The target is cytochrome c from Alphaproteobacteria.

Target sequence: MLLPAAASGAAADQVDQGQPLYAENCASCHGVKLEGQPDWRRRLDSGRMPAPPHDASGHSWHHSDAALFRLTKQGVAAVVGNGYQSDMPAFAEVLSDDEIRAILDYIKGTWPAKQRQVQAEISRDASALSQ

Starting minibinder, the first reference: MKYKDMSKKEKKKFKKLKKDIKKLLKENGTDEKKEFEIENKILDIAEKYDIKMDSILDNFLSPENLDVGSKFLEDMYRRIVLD

Modelled complex:
């Protein structure tokens, strides 16, 4: 029986898996076209925020790689703290670190070059300050 | 980078950038339908003055609005035009 054990050793080579992982785990809320929910800038009646776009019309590219990873892995409520309530769950028990990175790489790949370059610079600056 | 940590030359460029962004925001308001267009123009202004976008975000967005991503134009307008 050929086992997928080689896939575990090649987890970094799963970049091409980002789109299907996004479709399976993210698109129901963030949209198959990364467009987010209608009227995403306004709180729902619950007081929680709708899922924002992940394309360049949203604000995801304002965040460093580390911040995006943390938000996805830990969930928005845990990252924001102070009792903040969010419908964006933690994916730590559902997705591996490499799968989260593959999703984020897919999302970033959809942005125009200018937004990608700005976000890359934000990530470098955040890394320099995190110590 | 926060304004207070900028060099004298960086502060001079940042003040010019703020003036250009202020003019842009006064002309366009906070119409959410124009946010992407306005933001792209802000990126053009940042490039014009060789100022990184994260310096703009650091000085003109509140941390809680940045984390939830919902009020970019309102924060910019408040901090640049009304402040």
């Amino acid at each position: 029986m050929l086992l997928p054990a080689a896939a575990s050793g090649a987890a970094a080579d799963q970049v091409d898996q980002g789109q299907p992982l996004y479709a399976e785990n993210c698109a129901s809320c963030h949209g198959v076209k990364l467009e987010g929910q209608p009227d995403w800038r306004r709180r729902l009646d619950s007081g929680r925020m709708p899922a924002p776009p992940h394309d360049a019309s949203g604000h995801s590219w304002h965040h460093s790689d580390a911040a995006l990873f943390r938000l996805t892995k830990q969930g928005v409520a845990a990252v924001v703290g102070n009792g903040y309530q969010s419908d964006m769950p933690a994916f730590a028990e559902v997705l591996s670190d490499d799968e989260i990175r593959a999703i984020l790489d897919y999302i970033k790949g959809t942005w125009p070059a200018k937004q990608r370059q700005v976000q890359a610079e934000i990530s470098r600056d955040a890394s320099a300050l995190s110590q | 980078m926060k304004y207070k940590d900028m060099s004298k030359k960086e502060k001079k460029k940042f003040k010019k950038l703020k003036k250009d962004i202020k003019k842009l925001l006064k002309e366009n308001g906070t119409d959410e339908k124009k946010e992407f267009e306005i933001e792209n123009k802000i990126l053009d202004i940042a490039e014009k003055y060789d100022i990184k976008m994260d310096s703009i975000l650091d000085n003109f967005l509140s941390p809680e609005n940045l984390d939830v991503g919902s009020k970019f134009l309102e924060d910019m307008y408040r901090r640049i035009v009304l402040d």

All structures here are models, and every effect on binding is computed from them rather than measured.

Q: Binder E39, in helix 2, lies against target W61 and hydrogen bonds to target H62, while binder loop residue D67 has no steady partner. What does E39->I + D67->F do?

A: Predicted affinity decreases, and the reference stays. The mutant cannot be placed reliably on the target. Isoleucine cannot make the glutamate's hydrogen bond, which may matter, but the two substitutions are not separated here.

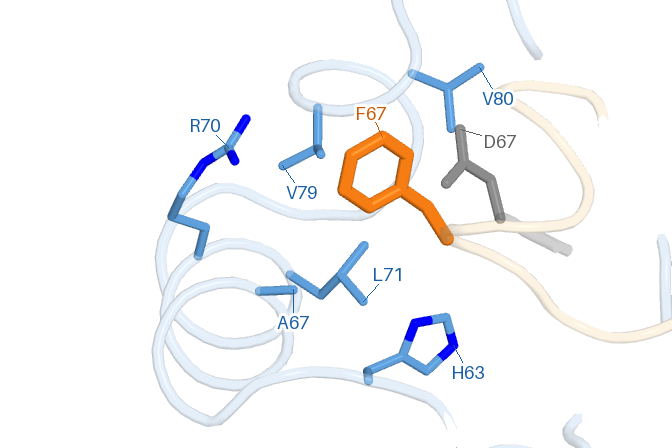
D67->F near target H63, L71, V79 and V80, with the old side chain gray, the new one orange and target residues blue. Each close-up shows one of several predicted models, with close polar atoms joined by dashes; only those that persist from model to model count as bonds in the text.

Q: What about E39->V alone, which puts a small hydrophobic group at the binder position touching target W61 and H62?

A: This too is expected to hurt, and is dropped. No dependable binding geometry emerges. A nonpolar side chain might suit the tryptophan, but it probably leaves the histidine without a polar partner.

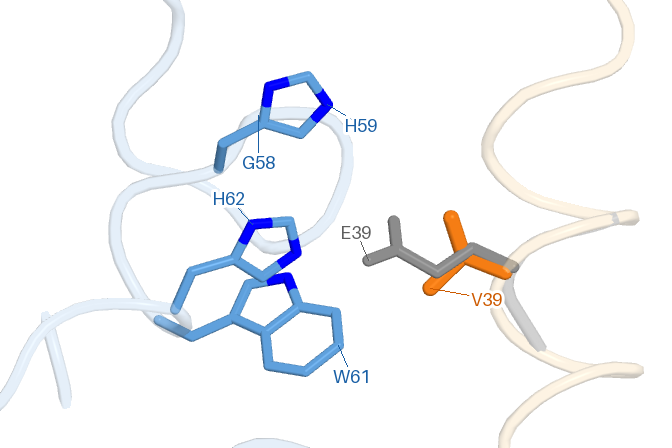
E39->V laid onto the reference pose, beside target H59, W61 and H62.

Q: Binder E35, in helix 2, forms a salt bridge with target R41 and a hydrogen bond with target H59. How does E35->Q, similar in shape but neutral, fare?

A: It is computed to be unfavorable, so E35 stays. The model is unsure where this mutant sits. Glutamine can still hydrogen bond, which suggests that the charge facing the arginine matters.

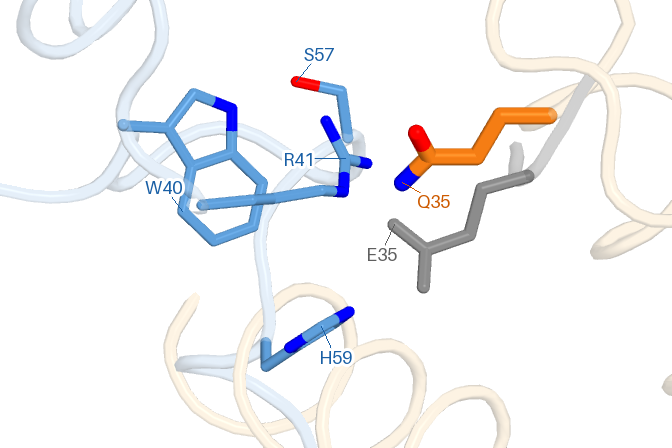
E35->Q overlaid on the reference pose, with target W40, R41, S57 and H59.

Q: Binder L43, in helix 2, rests against target W61 and K114. What follows from the larger, aromatic side chain of L43->F?

A: Predicted affinity falls, and leucine is retained. There is no trustworthy pose to inspect, though a rigid ring may be too bulky for this space.

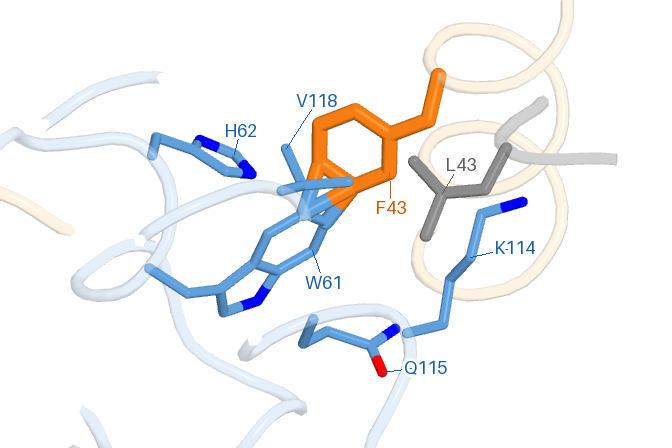
L43->F among target W61, K114, Q115 and V118.

Q: Binder N40, in helix 2, hydrogen bonds to target Q115, and binder loop residue S70 touches target R41. What is the effect of N40->W + S70->Q?

A: The pair is expected to hurt and is set aside. Its placement is uncertain. Trading a small polar contact for a bulky indole is one possible cause, but either substitution could be responsible.

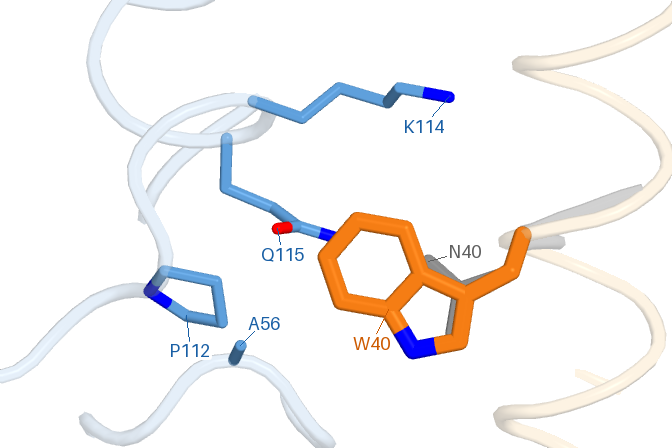
N40->W laid onto the reference pose, near target A56, P112, K114 and Q115.

Q: Binder M53, in helix 3, contacts target W61 and V118. What happens with M53->Y?

A: Predicted affinity increases greatly, and this mutant becomes the reference. Tyrosine touches the same residues, so its broad ring probably fills the hydrophobic patch better than flexible methionine. Elsewhere, binder D54 gains contact with target I122, and binder E32 no longer sits near the like charge of target D39. Binder E35 loses its packing against target R41 but keeps the salt bridge.

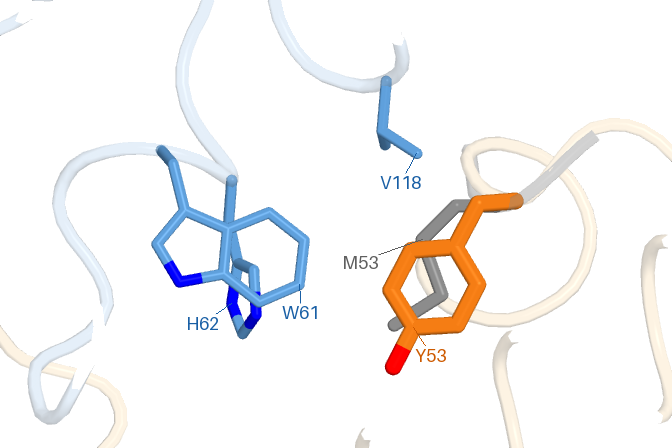
M53->Y beside target W61, H62 and V118.

Q: Binder E35 still pairs with target R41 and H59. How does E35->D, with the same charge on a shorter side chain, compare?

A: It is computed to be strongly unfavorable, leaving the reference unchanged. Aspartate keeps the salt bridge to target R41 but loses the hydrogen bond to H59, and binder D54 leaves target I122. Glutamate's length seems necessary to reach both partners.

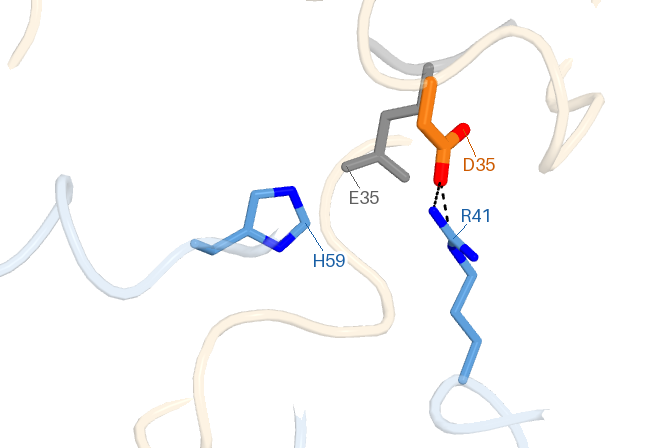
E35->D with target R41 and H59.

Q: What does the same shortening do in E39->D, where the binder's glutamate touches target W61 and bonds to H62?

A: Predicted affinity drops sharply, so E39 is kept. Aspartate makes the same contacts, and the only loss is the packing of binder K52 against target E121. The contacts do not explain so large an effect.

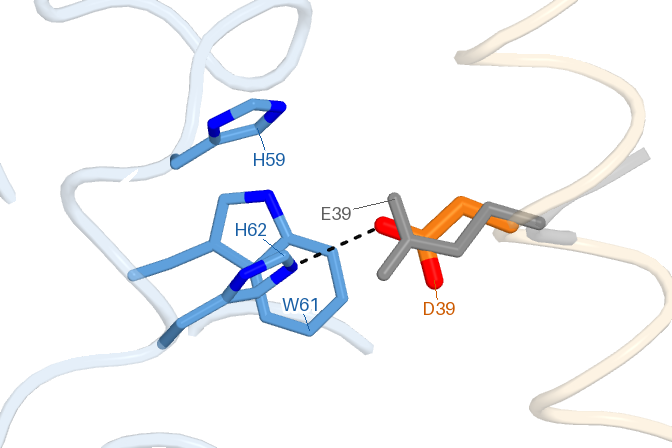
E39->D with target H59, W61 and H62.

Q: L43->Q puts a polar amide where the binder's leucine meets target W61 and K114. What is the result?

A: The substitution is expected to hurt badly and is not carried forward. The model settles on no reliable arrangement. An amide is probably a poor match for the tryptophan ring and the lysine's hydrocarbon stem. Together with the phenylalanine mutant, this suggests that both nonpolar character and shape count here.

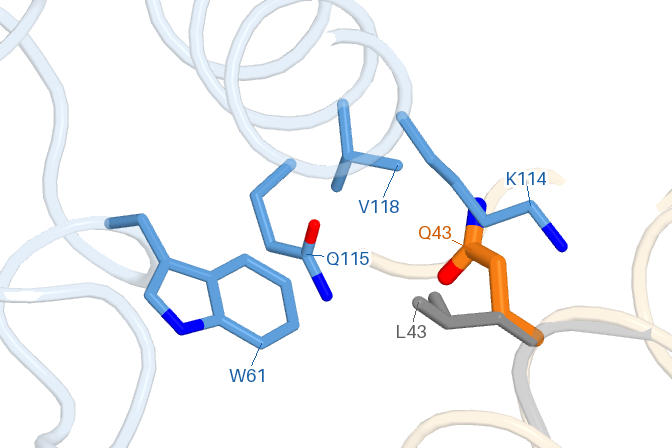
L43->Q overlaid on the reference pose, among target W61, K114, Q115 and V118.

Q: In helix 3, binder Y53 covers target W61 and V118, while binder D54 touches target I122 near the like-charged D125. What comes of Y53->S + D54->K?

A: A large decrease in predicted affinity follows, and neither is kept. The mutant has no well-defined pose. Lysine could in principle pair with target D125, but losing the aromatic ring may outweigh that. Their separate effects are unknown.

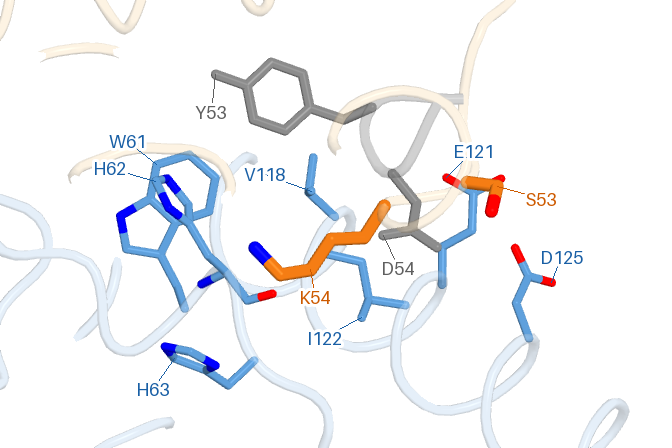
Y53->S + D54->K laid onto the reference pose, near target W61, V118, I122 and D125.

Q: How does E35->N, both shorter and neutral, do at the binder position linking target R41 and H59?

A: It is computed to be highly unfavorable, and glutamate remains. No reliable contacts can be read from the model. With glutamine and aspartate also falling short, the position appears to need charge and reach together.

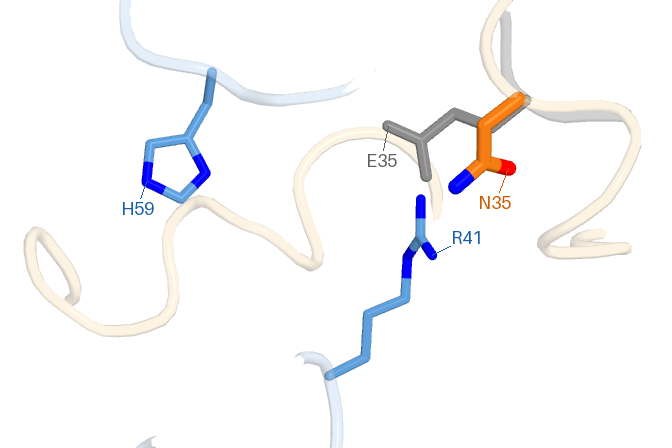
E35->N beside target R41 and H59.

Q: Binder L43 touches target W61 and K114, and binder loop residue G69 has no steady contact in the current reference. What does L43->I + G69->N do?

A: The pair is expected to help, and becomes the reference. Isoleucine keeps leucine's partners and adds target V118, while N69 finds no consistent partner. Binder F36 now touches target Q115, binder N40 touches target K114, and binder Y53 gains a backbone hydrogen bond with target E121. Binder D54 is also no longer close to target D125. Isoleucine's branching may seat the helix better, although this mutant alone cannot assign the credit.

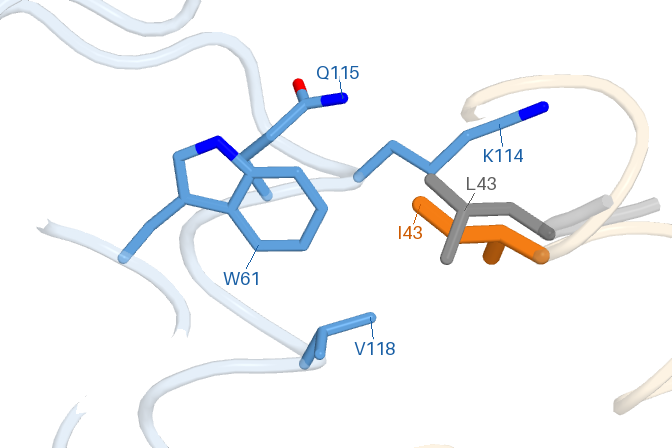
L43->I among target W61, K114, Q115 and V118.

Q: Binder F36, in helix 2, lies against target A56 and Q115, and binder Y53 engages target W61, V118 and E121. What about F36->W + Y53->Q?

A: Predicted affinity decreases steeply, and the reference stands. The binder adopts a different pose, with its W36 against target R43 and G47 and its Q53 against target R41. Losing the tyrosine may release the original site, or the larger tryptophan may not fit there.

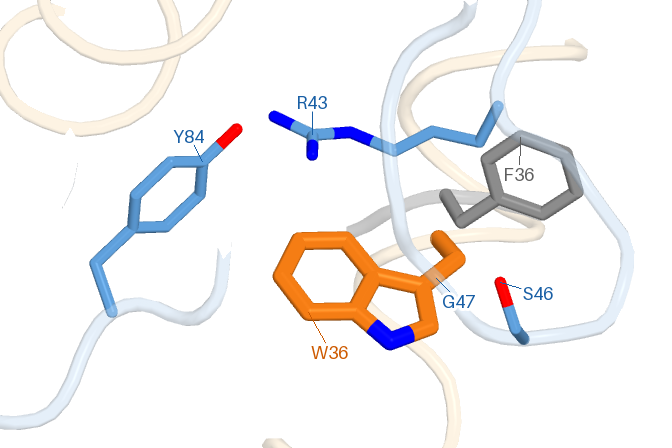
F36->W with the old binder laid onto the new pose, near target R43, S46, G47 and Y84.

Q: Binder F72, in helix 4, touches target H59 and H62. What is the effect of F72->L?

A: Predicted affinity is essentially unchanged, and the reference keeps F72. Leucine holds on to target H59 but not H62, suggesting that an aromatic ring is dispensable here.

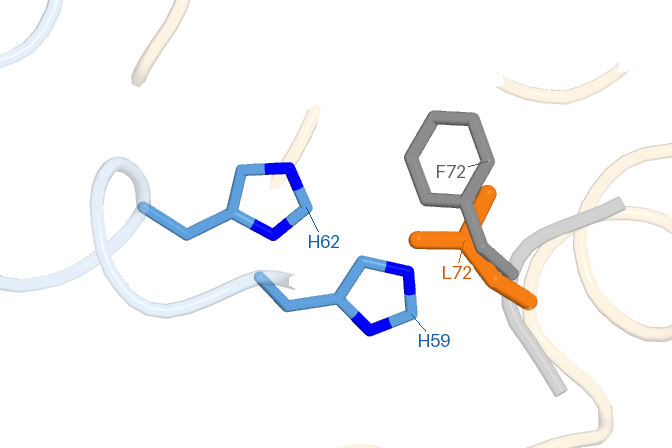
F72->L beside target H59 and H62.

Q: Binder N69 has no lasting contact with the target. What happens when N69->G restores the glycine while I43 stays?

A: The change is computed to be about neutral, so N69 is carried on. Glycine makes a backbone hydrogen bond with target H59, without evident net benefit. Since either residue serves, the earlier paired gain most likely comes from L43->I.

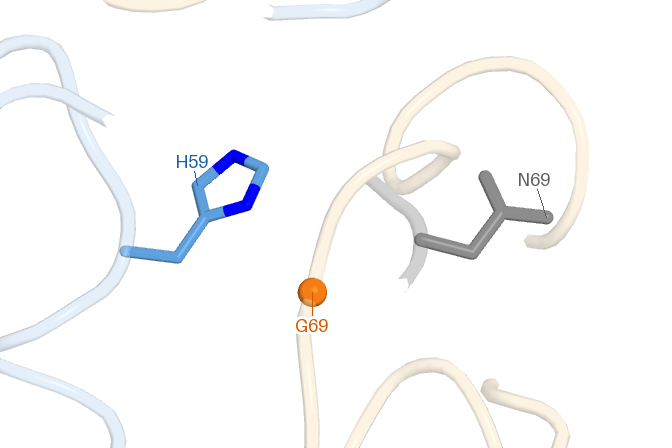
N69->G near target H59, with the old binder laid onto the new pose.

Q: Binder V68, in the same loop, touches target Y84. How does V68->F fare?

A: It is computed to be strongly favorable and gives the new reference. The ring sits among target P52, S60, H63, L68 and L71, plausibly filling a partly hydrophobic pocket that valine cannot reach. Binder D67 gains a backbone hydrogen bond with target H59 and a hydrogen bond to H62. Binder E32 switches its salt bridge from target R42 to R41, which binder S70 no longer touches.

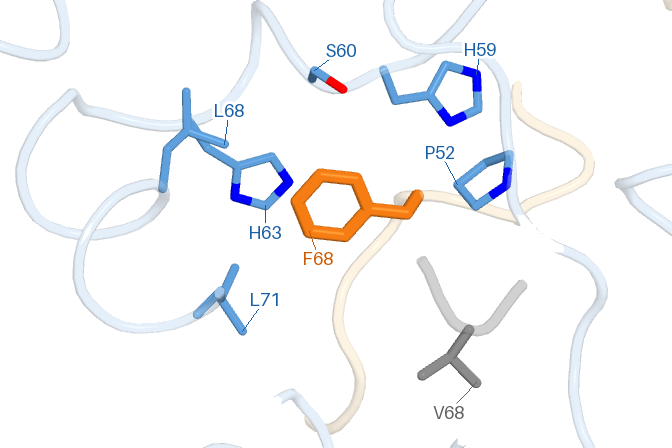
V68->F among target P52, S60, H63, L68 and L71, with the old binder laid onto the new pose.

Q: Binder D67 now hydrogen bonds with target H59, H62 and H63. What does a second ring in this loop, from D67->Y, bring?

A: It is expected to hurt, so D67 stays. Tyrosine rests against target V80 and gives up the histidine bonds. Target H59 bonds to binder E39 and N69 instead of E35, binder L66 loses target L71, and binder E32 returns to target R42. A small acid probably suits this histidine cluster better than a large ring.

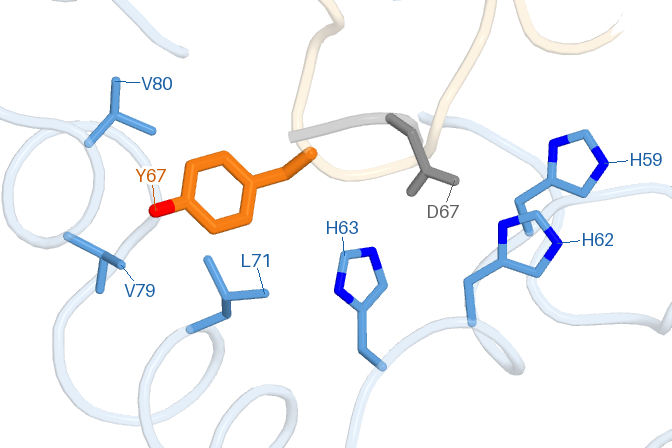
D67->Y near target H59, H62, H63 and V80.

Q: Binder loop residue E32 lies along target R41 and forms a salt bridge with it. What does E32->D do?

A: Predicted affinity decreases greatly, and E32 is retained. Aspartate still touches the arginine, but without the salt bridge. The pose shifts, binder L66 loses target V80, and binder D67 loses its bonds to target H59 and H62. The longer acid may help hold the whole binder in register.

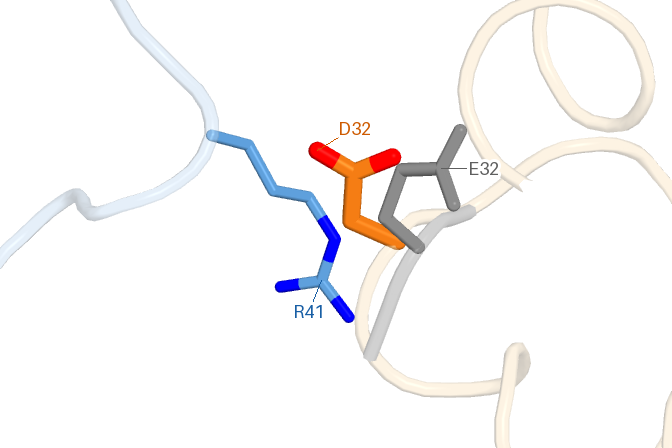
E32->D beside target R41.

The best design overall carries L43->I + M53->Y + V68->F + G69->N. Its predicted binding is far better than that of the start, and its interface is modelled with confidence.

Final sequence: MKYKDMSKKEKKKFKKLKKDIKKLLKENGTDEKKEFEIENKIIDIAEKYDIKYDSILDNFLSPENLDFNSKFLEDMYRRIVLD

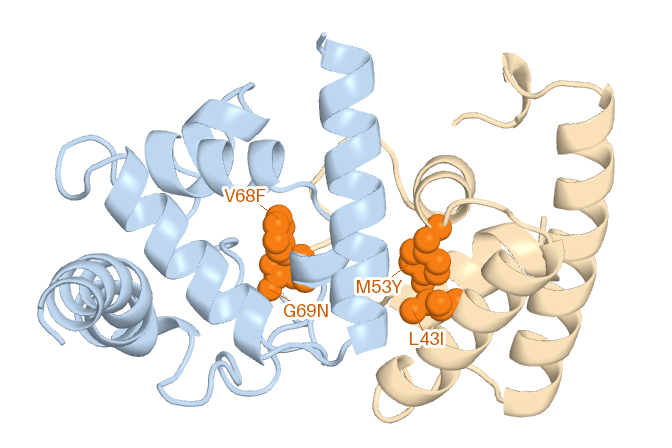
The whole final complex, with the target pale blue, the binder pale orange and side chains that differ from the start as orange spheres.

Against this target, the predictions favor well-fitted hydrophobic side chains at two sites. One is the patch around target W61 and V118, met by an aromatic tyrosine at binder position 53 and a branched, aliphatic isoleucine at 43. The other is the pocket around target P52, L68 and L71, met by phenylalanine at binder position 68.

They also favor acids of particular lengths: glutamate at binder 32 and 35 for target R41, with the latter also reaching target H59, glutamate at binder 39 for target W61 and H62, and aspartate at binder 67 for the histidine cluster. Binder positions 69 and 72 appear more tolerant, accepting glycine and leucine respectively.

In the binder, the predictions argue against shortening any of those glutamates, removing the charge at 35 or 39, putting a ring or an amide at 43, or putting a ring at 67. Replacing Y53 with a smaller polar residue also looks unfavorable, though that evidence comes only from paired substitutions.